# A nanobody against Vacuolar protein sorting-associated protein 28

The target is Vacuolar protein sorting-associated protein 28 from Basidiomycota: MDHPAALHRIQVGVPATVEHSSEAGPETAKWVAETTQWFITFADALKLGMRAKDQLHPHLQELVTSYARFKGSKDWEGRSKMVGWLITLNGMKASEQLTEEQVRQLSFDIEHAYGEFLRSLSSKEDHS

The starting nanobody, numbered sequentially along its chain: EVQLVESGGGLVQAGGSLRLSCVASGITDDLELAAWYRQPPGNERDWVATILDEEIYYADSVKGRFTVSRDNAKNTLYLQMNSLEPEDTATYYCWDYENSIWGQGTLVTVSS

In silico complex, binder last:
């Protein structure tokens, strides 16, 4: 059982640093909330044992769509990994299922992408 | 304001070719993560191809027949469609992940 604490922390919601960012504005706060929600939703789908394309693809599509709206995401390792999984799912038949090894790797890649996402929100800490 | 406009659709006989364009305006970046989708009449939207930076991925049904290219100077994504079949009949859409926007679509009709 890898990374249960990380998945649990994802489920607790929006990072506090976003709530204190006066420069971000309402649009950035909305993006952070939506992207966090999609990360949590996808992690929960995997945790609940969803493995078929038609179960996973809609959630991953929303996550990638929300994630990619931040222009800084171009430089994140998680971007290409998540798009790569989306392309993998696109090539599968609707009821085709990921293998256990694929699910483990996908879970790891999602957790890594979430960590990058959170670090990007805190990467420019203010001393004021 | 970001806007995507597809063009180049039309009526073509089976075995023929068409080149679709997706022109992006109001963007500050190149179309680095974008896709072509198509919606056959009465059906759900199907994935056709995705461009991620310099890499291009295709659905099995179009591999070898369709080619995506990008002209960054014009902010334009192209779909060259060769050896068209009646089942390629659909409205073709481009999708920009970074701006979360669809184009209006361009209708391709392939007659037998």
């Amino acid at each position: 059982m890898d990374h249960p604490a990380a998945l649990h922390r994802i489920q607790v919601g929006v990072p506090a640093t976003v709530e204190h960012s006066s420069e971000a504005g309402p649009e950035t706060a909305k993006w952070v909330a939506e992207t966090t929600q999609w990360f949590i939703t996808f992690a929960d789908a995997l945790k609940l044992g969803m493995r078929a394309k038609d179960q996973l693809h809609p959630h991953l599509q929303e996550l990638v769509t929300s994630y990619a709206r931040f222009k800084g995401s171009k430089d994140w390792e998680g971007r290409s990994k998540m798009v790569g999984w989306l392309i993998t799912l696109n090539g599968m038949k609707a009821s085709e299922q990921l293998t256990e090894e694929q699910v483990r790797q996908l879970s790891f890649d999602i957790e890594h992408a979430y960590g990058e996402f959170l670090r990007s929100l805190s990467s420019k800490e203010d001393h004021s | 304001e970001v806007q995507l406009v597809e063009s180049g659709g039309g009526l073509v006989q089976a075995g023929g070719s068409l080149r679709l364009s997706c022109v992006a305006s109001g963007i500050t970046d190149d179309l680095e993560l974008a896709a072509w989708y198509r919606q056959p009449p009465g059906n759900e939207r199907d994935w056709v191809a995705t461009i991620l930076d310099e890499e291009i991925y295709y659905a099995d049904s179009v591999k070898g027949r369709f080619t995506v290219s990008r002209d960054n100077a014009k902010n334009t994504l192209y779909l060259q469609m060769n050896s068209l079949e009646p089942e390629d009949t659909a409205t073709y859409y481009c999708w920009d992940y970074e701006n979360s926007i669809w184009g209006q679509g361009t209708l391709v009709t392939v007659s037998s």

Every structure and outcome here is a computed prediction, and none has been tested at the bench.

## CDR2 beside the target's I87 and R79

The Y57K mutant is predicted to engage the target far less strongly than the starting design, our initial running best. In the binder's CDR2, Y57 rests against the target's I87, and with lysine there the model finds no convincing pose. A flexible, charged chain is probably a poor substitute for a broad ring against that hydrophobic side chain.

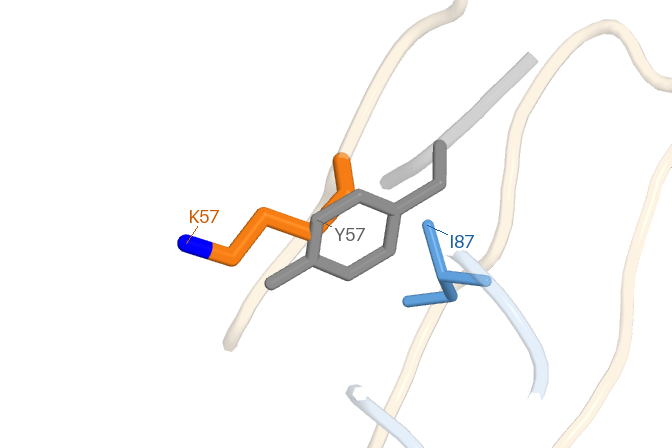
Y57K beside the target's I87, with the old side chain in gray, the new one in orange and target residues in blue. Dashes in these pictures mark polar contacts in a single prediction; the text goes by what most predictions agree on, which may be fewer bonds.

With D53E, the modelled association seems to deteriorate. D53, also in CDR2, forms a salt bridge with the target's R79, whereas glutamate only grazes the target's K74. The binder's L33 picks up a contact with R79, but the mutant still falls behind. Since the charge is unchanged, the extra methylene likely puts the carboxylate in the wrong place.

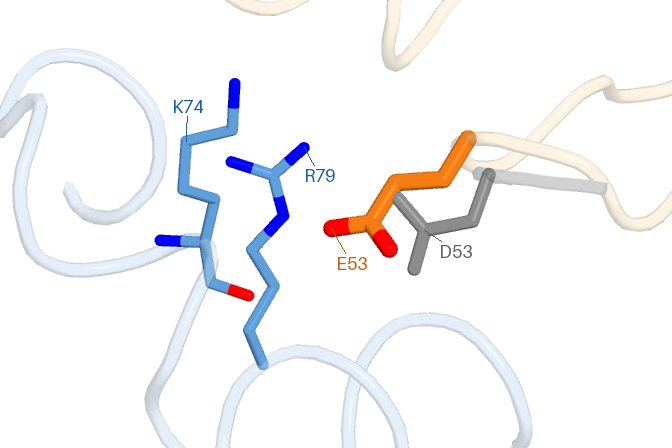
D53E with the target's K74 and R79.

## CDR3 and the charged edge of CDR2

With E98F, the binder likely ranks above the running best, and this mutation is carried forward. CDR3 gives up the salt bridge from E98 to the target's R79, while F98 lies against the target's T65, A68 and R69 and makes a backbone hydrogen bond to R69.

Other contacts adjust too. The binder's E32 leaves the target's K74 for K71, D29 loses its salt bridge to K71, and Y57 gains contact with the target's V83. My reading is that covering this helical surface with a ring is worth more than a second acid on R79.

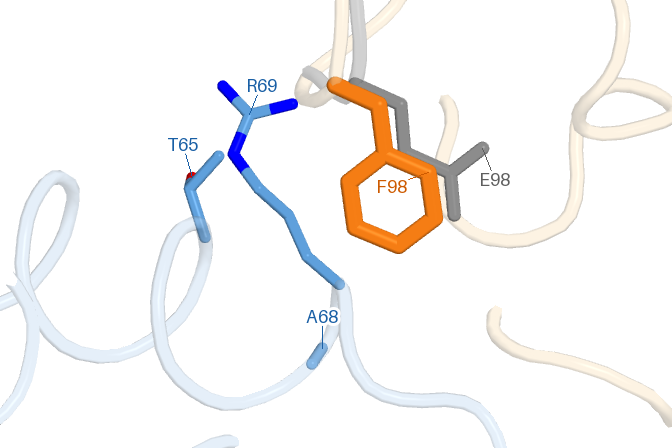
E98F with the target's T65, A68 and R69, the old binder laid onto the new pose.

Introduced into the running best, Y97L produces a large predicted loss in binding. This CDR3 tyrosine sits against the target's Q61, and in the starting design it also hydrogen-bonded to Q61 and touched V64, T65 and L86. The leucine mutant has no reliable pose, which suggests that hydrophobicity alone cannot replace the tyrosine's reach, flat face or hydroxyl.

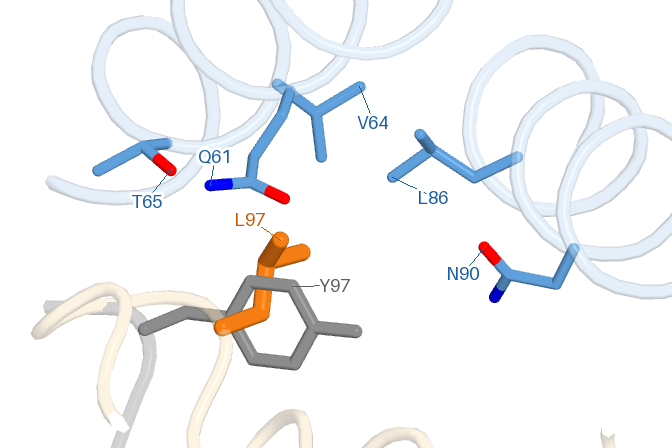
Y97L among the target's Q61, V64, T65, L86 and N90.

According to the prediction, the D53Q mutant binds far worse than the running best. Glutamine still reaches the target's R79, but offers a neutral hydrogen bond where aspartate made a salt bridge. With E98 gone, D53 is that arginine's only acidic partner, which may make its charge harder to spare. Taken with D53E, this suggests that the position wants both a negative charge and a short side chain.

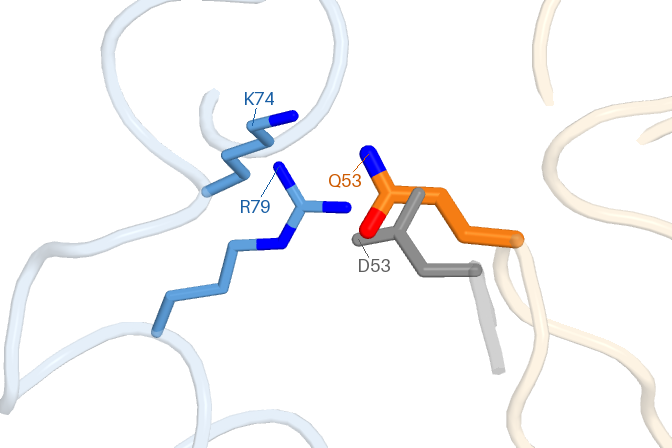
D53Q with the target's K74 and R79.

The F98Y mutant is expected to engage the target much less strongly than the running best. Phenylalanine fits against the target's T65, A68 and R69, yet adding a single hydroxyl leaves the complex without a dependable pose. The hydroxyl may lack room or a hydrogen-bonding partner, although the contacts cannot tell us which.

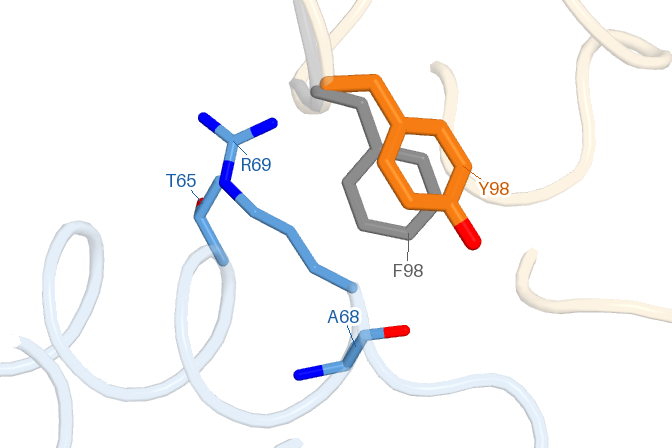
F98Y with the target's T65, A68 and R69, the mutant laid onto the earlier design's pose.

## CDR2 and CDR1 against the target's helices

With L52E, the computed association seems to deteriorate sharply. In the running best, L52 of CDR2 leans on the target's R79. Glutamate forms a salt bridge with that arginine and touches the target's V83, but the pose shifts and the neighboring D53 loses its own bridge to R79.

The binder's E32 also swaps the target's K71 for K74, and Y57 comes off V83. New contacts from the binder's L33 to V83 and Y37 to the target's Q61 do not compensate. The new ion pair apparently just displaces an existing one, at the cost of a nonpolar side chain.

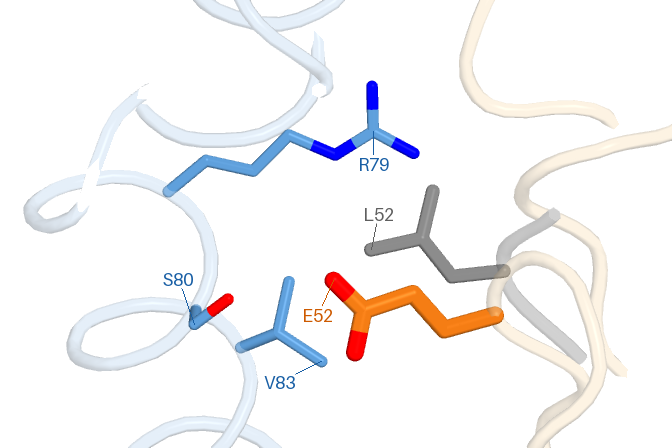
L52E with the target's R79, S80 and V83.

With L33H, the binder likely ranks far below the running best. L33 in CDR1 only brushes the target's A68, so it might look free to change, but the histidine mutant cannot be placed with confidence. A polar ring may be hard to accommodate next to alanine, whose methyl group offers its nitrogens no partner.

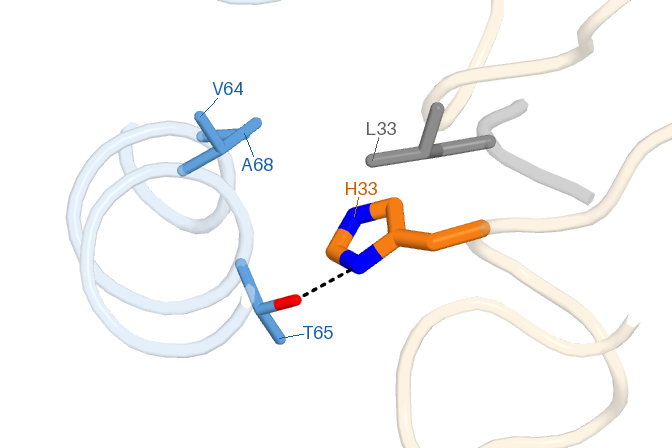
L33H with the target's V64, T65 and A68.

Y57E produces a steep loss in predicted binding. The binder's tyrosine spans the target's V83 and I87, while glutamate keeps only I87. Elsewhere the binder gains a salt bridge from E32 to the target's K74, a contact from framework W47 to G91, and a hydrogen bond from T50 to N90, without rescuing the mutant. As with lysine, a charged chain seems ill suited to this hydrophobic patch.

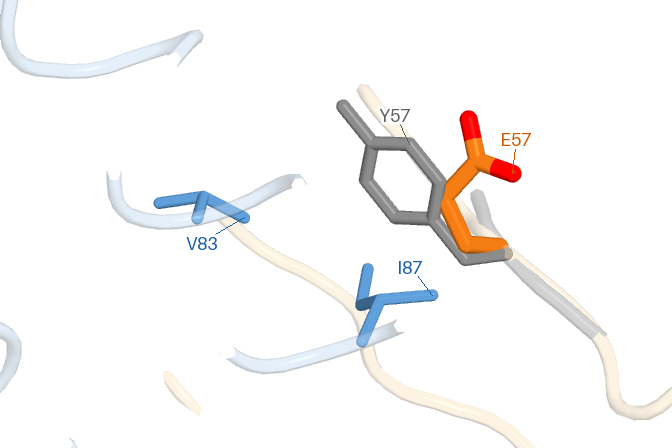
Y57E with the target's V83 and I87.

In the model, the L52S mutant binds far worse than the running best. Leucine lies against the target's R79, whereas the serine mutant yields no trustworthy pose. Arginine has a hydrocarbon stem as well as a charged tip, and a small polar residue probably cannot cover it as leucine can.

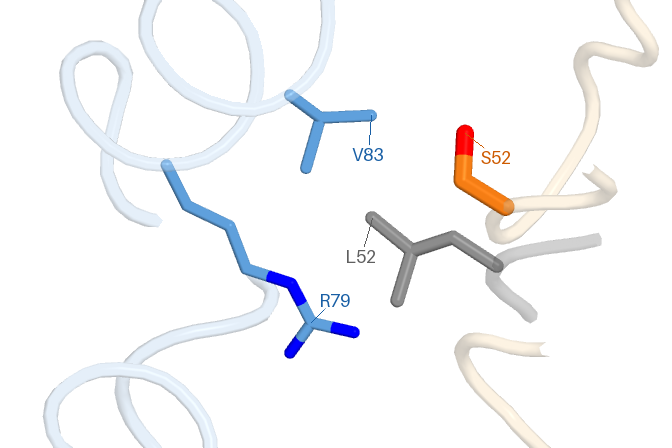
L52S with the target's R79 and V83.

## The aromatic pair of CDR3, and CDR2

The F98I mutant is predicted to engage the target far more weakly than the running best. Isoleucine makes only glancing contact with the target's A68 and R69, losing phenylalanine's packing on T65 and the backbone hydrogen bond. The binder's L33 and L52 gain contacts with the target's V83 and S80, respectively, but Y57 leaves V83 and Y97 leaves Q61. With tyrosine also disfavored, the site appears to prefer a flat, wholly nonpolar ring.

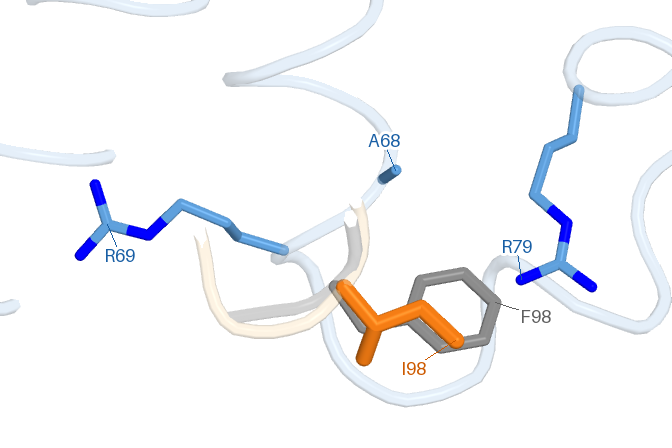
F98I with the target's A68, R69 and R79, the old binder laid onto the new pose.

With Y97D, the predicted association seems to deteriorate badly. In place of the tyrosine's packing on the target's Q61, aspartate hydrogen-bonds to the target's H57 and makes a backbone hydrogen bond to Q61.

The pose moves as well. The binder's L52 gains packing on the target's V64 and a backbone hydrogen bond to R79, D53 trades R79 for K71, E32 loses K71, and W47 loses N90. Together with Y97L, this suggests that the tyrosine helps seat the whole binder.

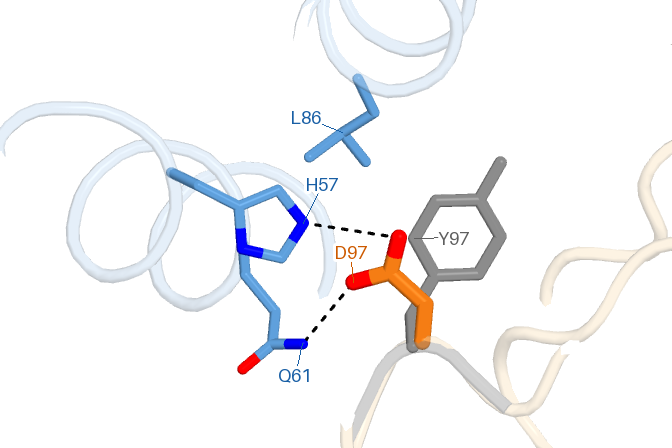
Y97D with the target's H57, Q61 and L86, the old binder laid onto the new pose.

With L52Q, the binder likely ranks far beneath the running best. Glutamine is much closer to leucine in size than serine is, yet the packing on the target's R79 again gives way to an uncertain pose. Glutamate, serine and glutamine all fare poorly, so the simplest inference is that this position needs to be nonpolar.

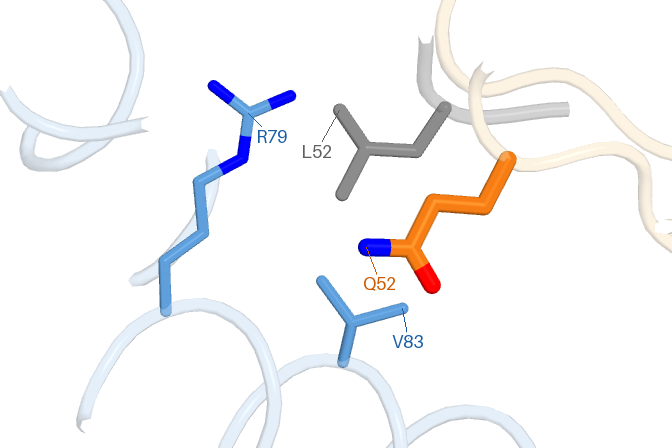
L52Q with the target's R79 and V83.

Introduced into the running best, Y57L brings a large loss in computed binding. Where tyrosine covers the target's V83 and I87, leucine holds no lasting contact with the target, and the binder shifts. Charge therefore cannot be the whole explanation at this position. The length and breadth of the aromatic ring probably matter, since lysine, glutamate and leucine all lack that shape.

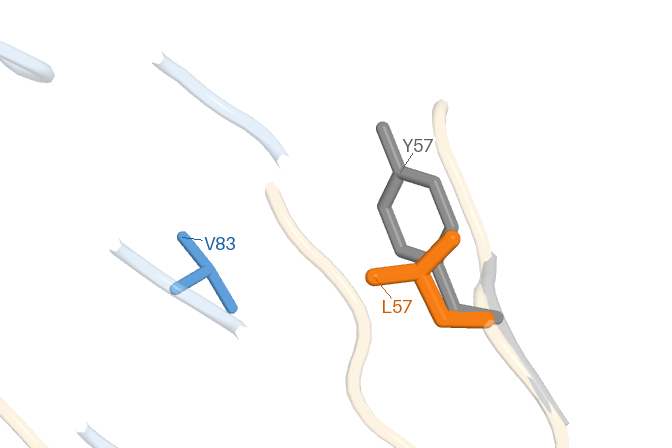
Y57L with the target's V83, the old binder laid onto the new pose.

## CDR3 and CDR1 along the target's E62 to K71

According to the prediction, the S100R mutant binds better than the running best, and it takes over that role. S100 in CDR3 has no persistent contact with the target, but arginine is long enough to form a salt bridge with the target's E62. It also comes close to the like charge of the target's R69. The attraction seems to outweigh that repulsion, and no existing contact is given up.

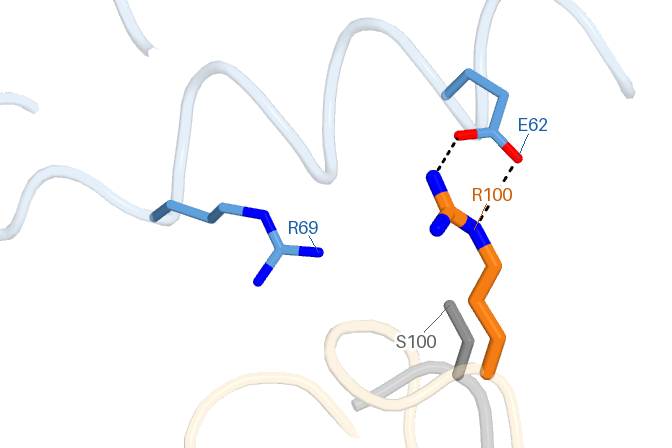
S100R with the target's E62 and R69.

The L33F mutant is expected to engage the target more strongly than the running best, and it joins E98F and S100R in the design carried forward. Leucine just skims the target's T65 and A68, whereas phenylalanine packs against both and against V64. The binder's L52 also gains contact with A68. The larger ring probably fills space that leucine left open, without the polarity that histidine brought.

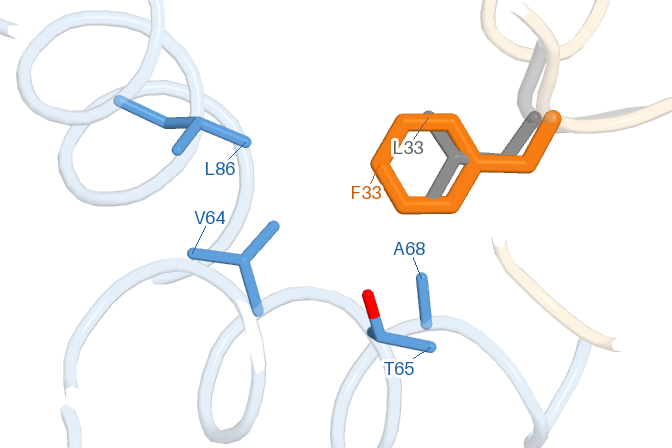
L33F with the target's V64, T65, A68 and L86.

With F33D, the modelled association seems to deteriorate severely. The ring that covered the target's V64, T65 and A68 becomes a short carboxylate, and no credible pose emerges. Burying a charge against this largely nonpolar surface should be costly, which agrees with the preference for phenylalanine over leucine, and leucine over histidine.

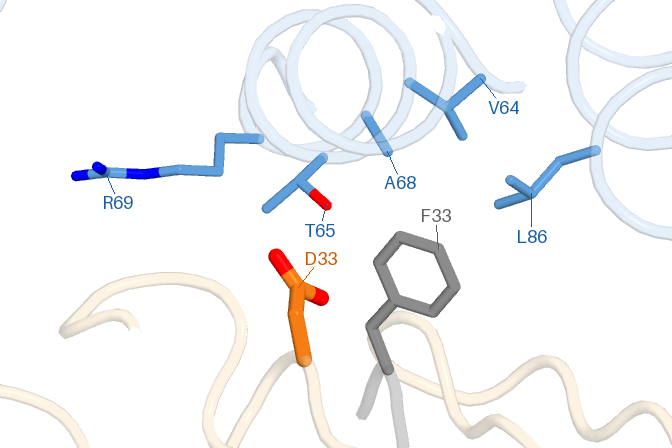
F33D with the target's V64, T65, A68, R69 and L86.

With E32Y, the binder likely ranks alongside the running best, which stays as it is. The CDR1 glutamate forms a salt bridge with the target's K71. Tyrosine instead packs against that lysine and hydrogen-bonds to the target's R79, while the binder's D53 loses its salt bridge to R79. The gains and losses appear roughly to cancel.

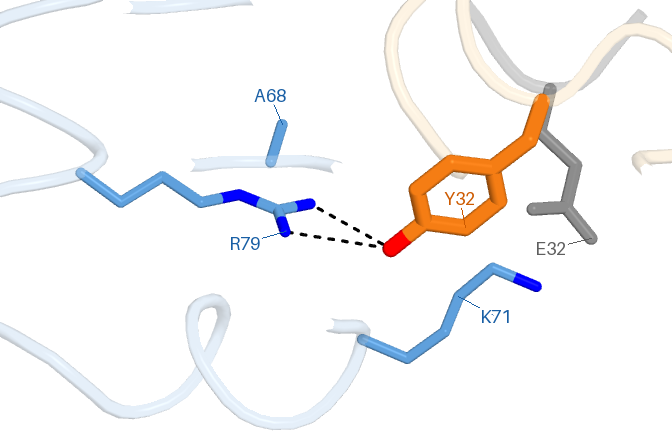
E32Y with the target's A68, K71 and R79.

## The complex as a whole

The best design overall carries L33F, E98F and S100R. It is predicted to bind far better than the starting nanobody, with a confidently modelled interface.

Its sequence is: EVQLVESGGGLVQAGGSLRLSCVASGITDDLEFAAWYRQPPGNERDWVATILDEEIYYADSVKGRFTVSRDNAKNTLYLQMNSLEPEDTATYYCWDYFNRIWGQGTLVTVSS

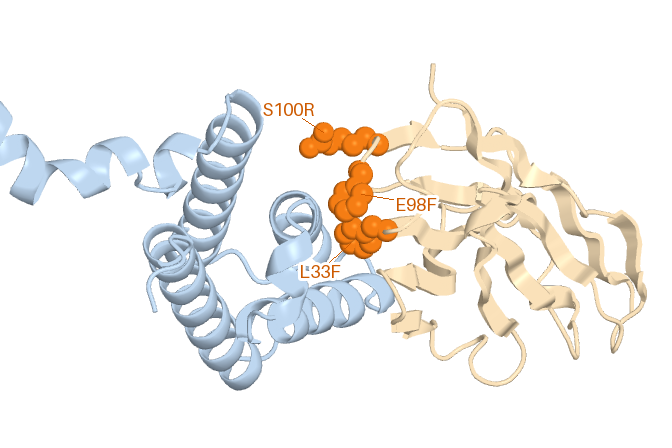
The whole final complex, with the target in pale blue, the binder in pale orange and the side chains changed from the start as orange spheres.

## What this target wants from a binder

The predictions favor aromatic side chains over the target's helical surface. Phenylalanines at binder positions 33 and 98 together cover the target's V64, T65, A68 and R69. Tyrosine at 97 sits on the target's Q61, and tyrosine at 57 spans V83 and I87. Position 52 favors nonpolar leucine, which lies against the target's A68 and R79. The binder's W47 also packs on the target's I87 and N90, and T50 on I87, though neither was mutated.

Around this packing, the model favors charges with the appropriate reach: a short aspartate at binder position 53 for the target's R79, and a long arginine at 100 for its E62. Position 32 looks more tolerant, with glutamate and tyrosine doing about equally well beside the target's K71.

The predictions argue against polar or charged replacements at binder positions 33 and 52, against aliphatic or charged replacements for the rings at 57, 97 and 98, and against even an added hydroxyl on F98. They also disfavor lengthening D53, with or without its charge. A new salt bridge or hydrogen bond deserves caution when it costs packing or moves the binder, as with L52E and Y97D. The modelled gains come from setting phenylalanine against the patch around the target's T65 and A68, and from adding an ion pair at a position that had no contact to lose.